The surface our binder covers is mostly helical, and it belongs to a DUF305 domain-containing protein from Pseudomonas sp. Several methionines and a phenylalanine make a greasy patch, with histidines, a glutamine and acidic side chains around it.

Here is the target: MTGHSMPAGGMNHGGDMKAMMKGMNDKMAGMTMTGNHDVDFAQMMRIHHQGAIDMAEMELKNGKDASMRKMAQEVIKAQKKEIATIDRFLAKNGVSTKGS

And here is the starting design, a 90-residue minibinder: SELERLERELRDAREAQRLFGAGRRREAVRLARSVIRETRDIYVRRAARMVLRKARRYPESSTIGKIKIASYLGFIEILLQILIARVRRQ

Predicted starting complex, target first:
């Protein structure tokens, strides 16, 4: 079995980001709707915000540009704040979240 | 048709993102306001209202405001892609 090594510096970061976006999109599309519009909106919003955090964390792991890394840190902070608000709302409505 | 409307809303959402990324916040917000008036989807409308709320709360120089507005503009696009996919399957 030959050819398993990746080219040096040839990581396909665009493909990794695309896969993360697809995964987020698939989770939202596959979500079971409760029929409560506020709950359904909150759950979709949570999935989106977690996906944005995941992509920002990828930038911190692999990125080298200082301004993009700073933006990624700010994204994580802001989106975690909104997820906390979402989780409080969901808890009030009897919807369990795992805190992922 | 419903599909035609959703595709128009998706184009508007993408244009709002482009305008906002180019520093043209007022134009991007105006487009989000138009989406609120025209959309029949309550989730798209609620997300667009969040854009307006953040634009009112945060000054144009606010880094936090920019991140929050961009986040909700991206959220609108994803919602519309899901809705379009659902319509196309039926």
């Amino acid at each position: 079995m030959t050819g398993h090594s990746m080219p040096a510096g040839g990581m396909n970061h665009g493909g990794d980001m695309k896969a993360m976006m697809k995964g987020m999109n698939d989770k939202m599309a596959g979500m079971t709707m409760t029929g409560n519009h506020d709950v359904d909106f909150a759950q979709m919003m949570r999935i989106h915000h977690q996906g944005a955090i995941d992509m920002a964390e990828m930038e911190l792991k692999n990125g080298k540009d200082a301004s993009m890394r700073k933006m990624a840190q700010e994204v994580i902070k802001a989106q975690k704040k909104e997820i906390a608000t979402i989780d409080r709302f969901l808890a009030k409505n009897g919807v369990s979240t795992k805190g992922s | 048709s419903e599909l035609e409307r959703l595709e128009r809303e998706l184009r508007d959402a993408r244009e709002a993102q482009r305008l906002f990324g180019a520093g043209r916040r007022r134009e991007a917000v105006r487009l989000a306001r138009s989406v609120i008036r025209e959309t029949r989807d309550i989730y798209v409308r609620r997300a667009a209202r969040m854009v307006l709320r953040k634009a009112r709360r945060y000054p144009e120089s606010s880094t936090i405001g920019k991140i929050k507005i961009a986040s909700y503009l991206g959220f609108i696009e994803i919602l519309l892609q899901i809705l379009i996919a659902r319509v196309r399957r039926q």

The binder's third helix lies against target H37, D40, F41 and M44, while its fourth stretches from target E74 across the methionines to A29. Every structure and outcome you'll meet is a model's prediction, plausible but untested by experiment. Each step makes one or two swaps in the parent, the best design so far, and is judged against it.

## Step 1: I42F and G74S

Here's my read on I42F with G74S: probably a gain in affinity, as modelled. Binder F42 rests on target H37, as the isoleucine did. On helix 4, glycine only grazed target H48, whereas S74 hydrogen-bonds to it. Binder A47 and I67 also pick up target F41 and A78, though binder R46 lets go of H37. Either swap could be responsible, and both go into the new parent.

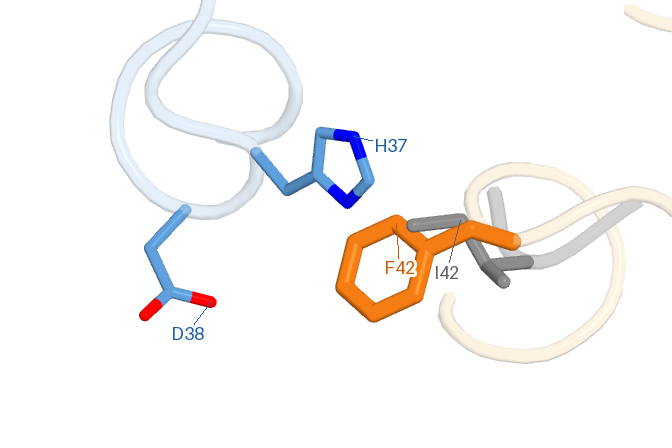
I42F beside target H37 and D38, with the old side chain gray, the new one orange and the target's residues blue. The close-ups each come from a single predicted structure, whose polar contacts are dashed; a bond that most other predictions lack is treated as absent in the text.

## Step 2: T63Y

In silico, the T63Y variant's affinity falls far below the parent's. Binder T63, on helix 4, just brushes target E74, and with tyrosine there the model cannot place the binder reliably. The ring may be too bulky, but so light a contact explains little.

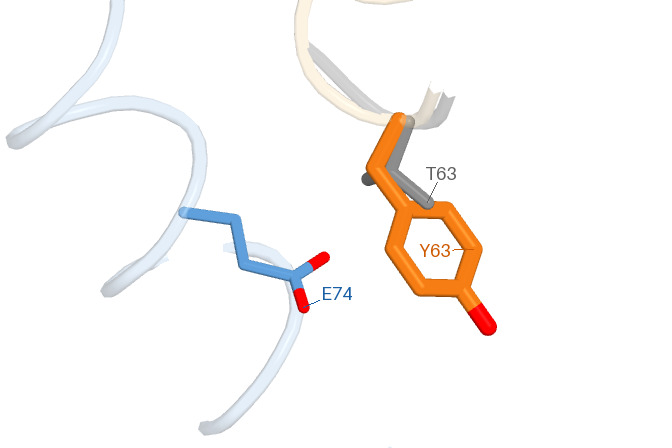
T63Y near target E74, with the variant laid onto the parent's pose.

## Step 3: I82R

For this binder, I82R is predicted to hinder binding badly. The isoleucine on helix 4 lies against target M28 and A29. Arginine trades that for a hydrogen bond to the M28 backbone, and the binder shifts. Binder S71 now bonds to target H48, but the bond from S74 goes, as do the other contacts gained in step 1. I infer that a charged side chain is a poor substitute on this nonpolar spot.

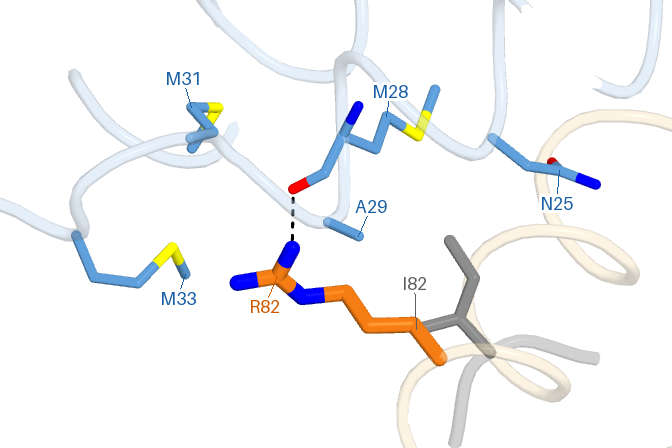
I82R with target N25, M28, A29, M31 and M33.

## Step 4: F42Y and K54D

Per the model, binding after F42Y and K54D moves sharply downward, and no trustworthy pose emerges. Both sit on helix 3. The first adds a hydroxyl to the ring on target H37; the second turns a salt bridge with target E82 into a potential meeting of two acids. I suspect the charge reversal, though we can't separate the two.

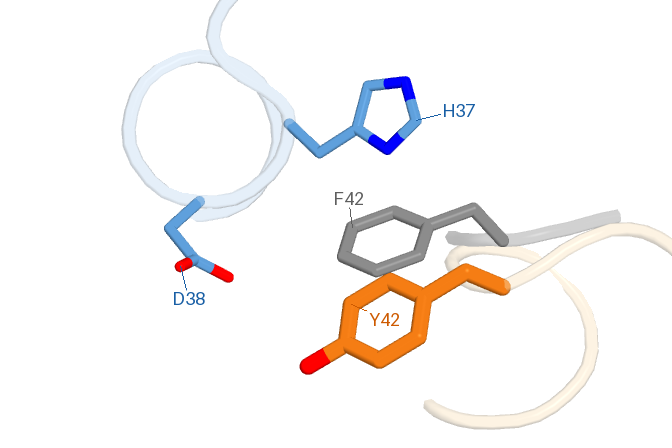
F42Y beside target H37 and D38.

## Step 5: Y43F and I82K

My read on Y43F with I82K is a probable large loss in predicted affinity. The complex is too uncertain to inspect, so consider the parent. Binder Y43 spreads over target H37, D40, F41 and M44, and phenylalanine keeps its ring but drops the hydroxyl. Lysine brings a charge to target M28 and A29, as arginine did. That echo points to I82K without clearing Y43F.

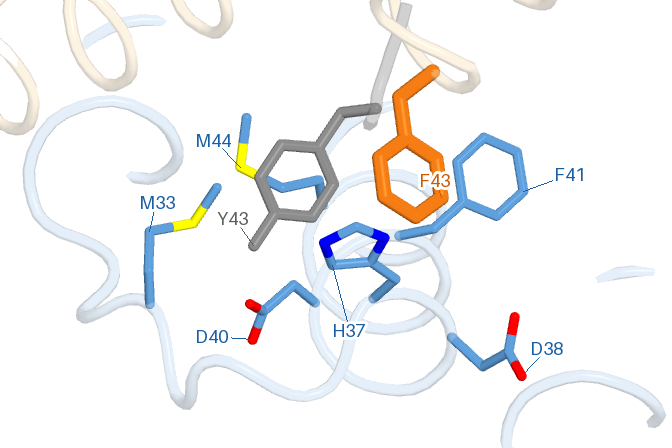
Y43F among target M33, H37, D38, D40, F41 and M44.

## Step 6: K68N and Q81N

With K68N and Q81N, computed affinity declines steeply, and the model finds no convincing arrangement. On helix 4, binder K68 lies along target A78 and E82 and forms a salt bridge with the latter, while binder Q81 hardly reaches target N25. Asparagine is shorter than both, so lost reach is one possible explanation.

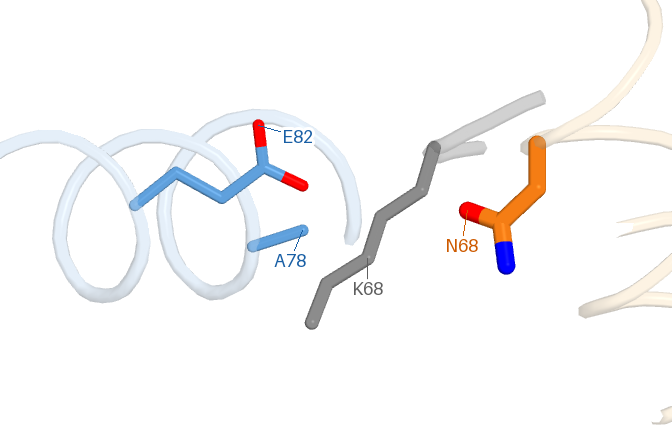
K68N beside target A78 and E82.

## Step 7: F42I and F75L

Together, F42I and F75L are expected to hinder binding severely, leaving the pose unresolved. The first restores the starting residue against target H37. The second shrinks binder F75, the helix 4 ring nestled among target M28, F41, M44, M45 and H48. Since the starting design docks with I42, the likelier cause is leucine failing to fill that pocket.

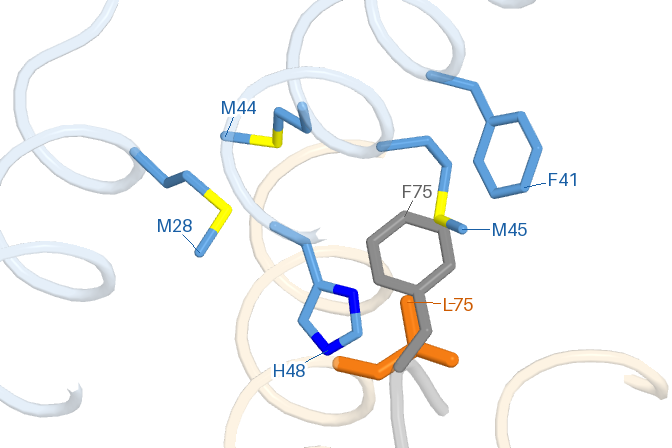
F75L among target M28, F41, M44, M45 and H48.

## Step 8: K68Q

After K68Q, modelled binding moves upward. The lysine's salt bridge with target E82 is gone, but glutamine still lies against that residue and hydrogen-bonds to the backbone of target A78. Elsewhere, binder I78 meets target N25, and binder R57 comes near the like charge of target K81.

So the positive charge at binder position 68 is dispensable. Glutamine may offer a polar tip with the reach that asparagine lacks. Q68 joins the parent.

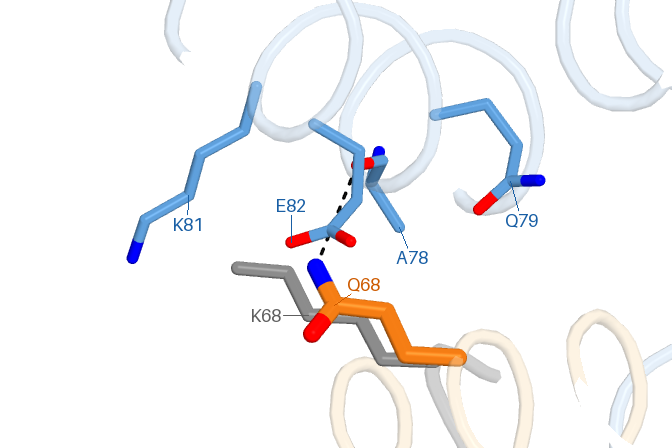
K68Q with target A78, Q79, K81 and E82.

## Step 9: Q68E and F75S

I read Q68E with F75S as probably a large loss in computed affinity. No dependable pose remains, and chemistry suggests two reasons. Glutamate cannot donate the hydrogen bond to the target A78 backbone, and it puts an acid beside target E82. Serine, meanwhile, would leave the methionine-lined pocket largely empty.

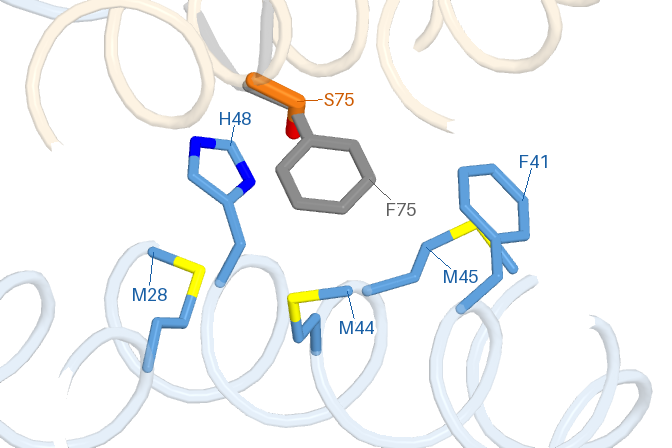
F75S among target M28, F41, M44, M45 and H48, with the variant laid onto the parent's pose.

## Step 10: K54F and I67R

In silico, the variant with K54F and I67R drops far behind the parent in affinity, and its placement is unclear. Phenylalanine cannot keep binder K54's salt bridge to target E82. Arginine puts a long, charged chain where binder I67, on helix 4, fits against target E74, V75 and A78. Either change could account for the result.

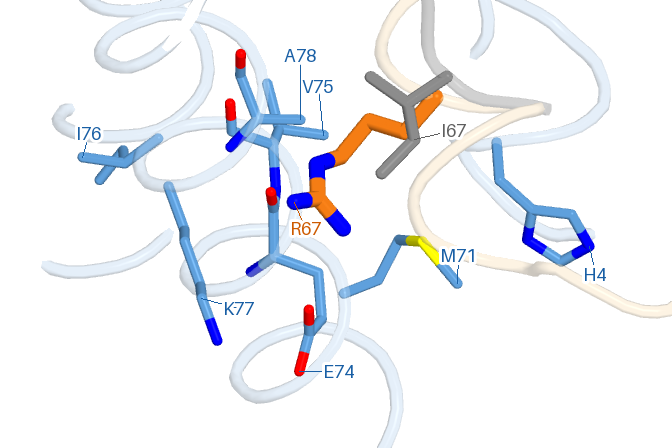
I67R, laid onto the parent's pose, with target H4, M71, E74, V75, I76, K77 and A78.

## Step 11: Q17F and F75V

For this binder, Q17F with F75V is predicted to hurt binding greatly. Position 17, on helix 1, has no lasting contact with the target before or after. Binder V75 keeps target M45 and H48 but loses M28, F41 and M44, and the pose slips. Leucine, serine and valine here have each had a companion swap, yet all suggest that this pocket needs a large side chain.

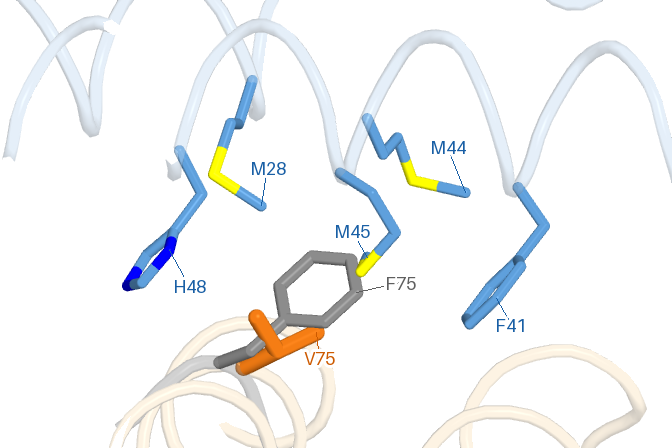
F75V among target M28, F41, M44, M45 and H48.

## Step 12: S71E and I78S

Per the model, S71E and I78S move binding strongly upward. On helix 4, binder S71 offered a hydrogen bond to target Q79. Glutamate instead lies against Q79 and target H48 and H49, bonding to both histidines and to the backbone of H49. Binder I78 leaned on target N25 and M28; serine stays against M28 and hydrogen-bonds to N25 and H48. Binder L79 also reaches M28.

Histidines can donate or accept hydrogen bonds, and this pair seems well served by polar partners. We can't divide the credit, and both swaps carry forward.

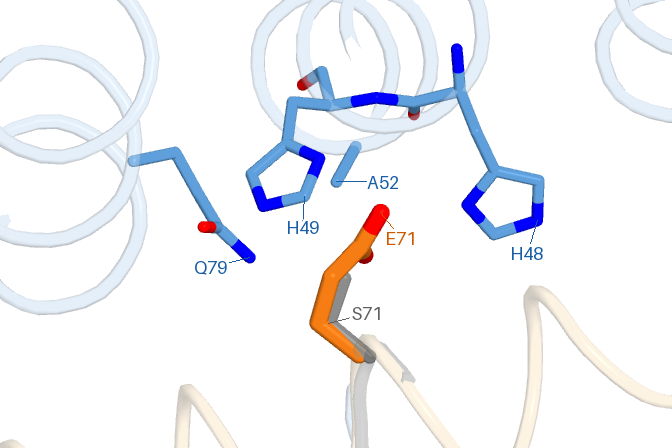
S71E with target H48, H49, A52 and Q79.

## Step 13: A22E

Here's my read on A22E: probably no real difference in predicted affinity. Neither alanine nor glutamate at this helix 1 position holds a contact with the target, which presumably explains the indifference. The parent keeps its alanine.

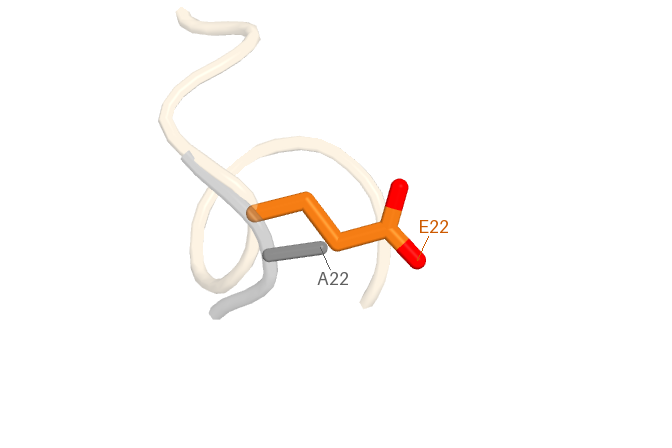
A22E, with no target residue close enough to be drawn.

## Step 14: E71D

The E71D variant's computed affinity declines relative to the parent. Aspartate keeps the charge and hydrogen-bonds to target H48, H49 and Q79. But it no longer nestles against the histidines or bonds to the H49 backbone. Binder S78 loses its bond to H48 too, although the backbone of binder F75 gains one. Glutamate's extra carbon appears to matter for the fit.

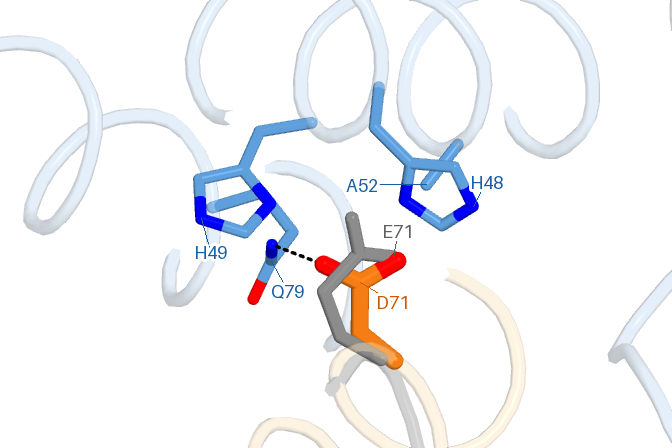
E71D with target H48, H49, A52 and Q79.

## Step 15: I67L and I82M

As a pair, I67L and I82M are expected to hinder binding. Binder L67 keeps target E74, V75 and A78 and adds a backbone hydrogen bond to Q79, but loses M71. Binder M82 covers target M28 and A29 as before. Among the knock-on changes, binder E71 loses a bond to target H49, and binder Y43 and S78 part from target M33 and M28. Both swaps stay hydrophobic, so shape may be the issue.

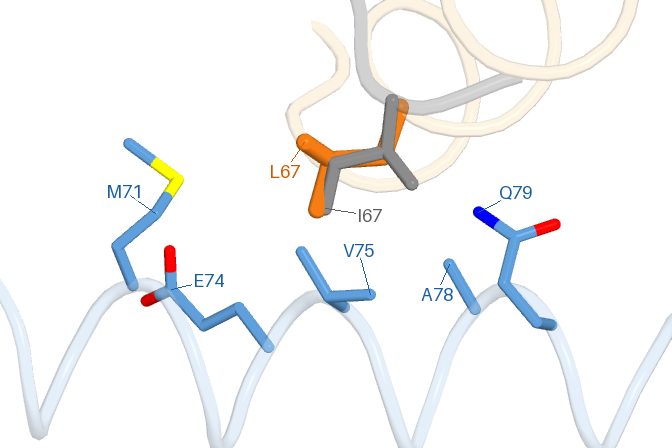
I67L with target M71, E74, V75, A78 and Q79.

## Step 16: T63D and L79V

Modelled binding after T63D and L79V moves downward. In this parent, binder T63 rests on target E74, and aspartate brings a like charge close to it. Binder L79 sits against target M28, whereas the shorter valine only skims M28 and M44. Binder E71 also stops leaning on target H48. Repulsion and looser packing could both contribute.

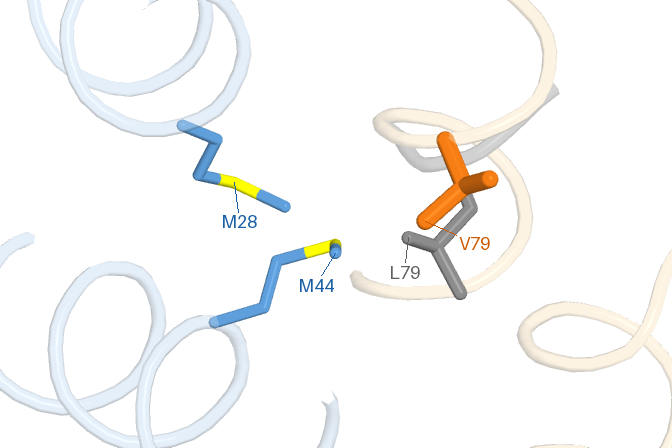
L79V near target M28 and M44.

## Step 17: Y43D and E71N

My read on Y43D with E71N is probably a loss in affinity, again as computed. Binder D43 keeps target F41 and M44 but gives up the tyrosine's hold on M33, H37 and D40. Binder N71 behaves much like the aspartate, bonding to target H48, H49 and Q79 without lying against the histidines. That similarity suggests length matters at position 71, though the lost ring may share the blame.

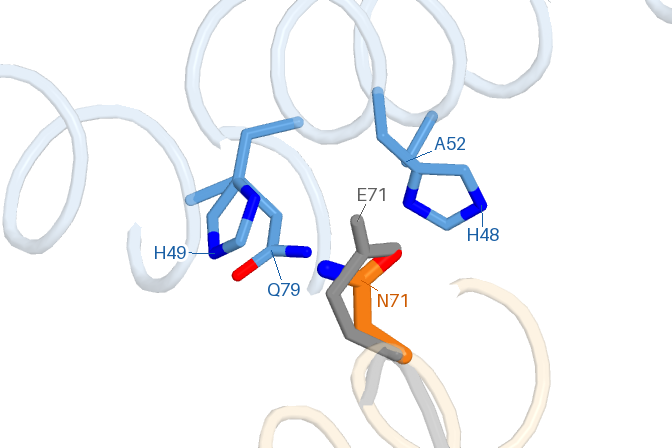
E71N with target H48, H49, A52 and Q79.

## What this target wants

The best design comes from step 12 and carries I42F, K68Q, S71E, G74S and I78S. It is predicted to bind far better than the start, and the model is confident of its interface.

Here is its sequence: SELERLERELRDAREAQRLFGAGRRREAVRLARSVIRETRDFYVRRAARMVLRKARRYPESSTIGKIQIAEYLSFIESLLQILIARVRRQ

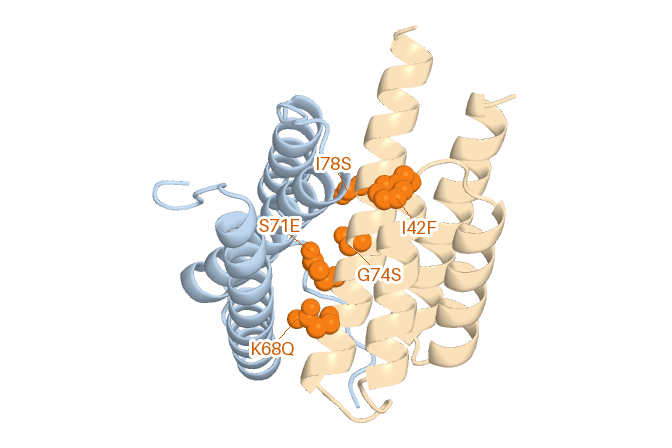
The whole final complex, with the target pale blue, the binder pale orange and the side chains that differ from the start as orange spheres.

The predictions favor a well-filled hydrophobic core, with binder F75 in the target's methionine pocket, L79 and I82 against target M28, and I67 against target V75 and A78. Binder F42 and Y43 add aromatic rings beside target H37.

Around that core, they favor polar side chains of the proper length. A glutamate at binder position 71 spans target H48 and H49, and serines at 74 and 78 also bond to H48. Binder Q68 reaches the target A78 backbone, while binder R46 and K54 pair with target D38 and E82.

The predictions argue against shrinking binder positions 71, 75 or 79, putting a bulky ring at 63, placing positive charges at 67 or 82, and setting acids beside target E74 or E82. Of these warnings, only E71D, T63Y and I82R come from single swaps; the rest are inferences from pairs.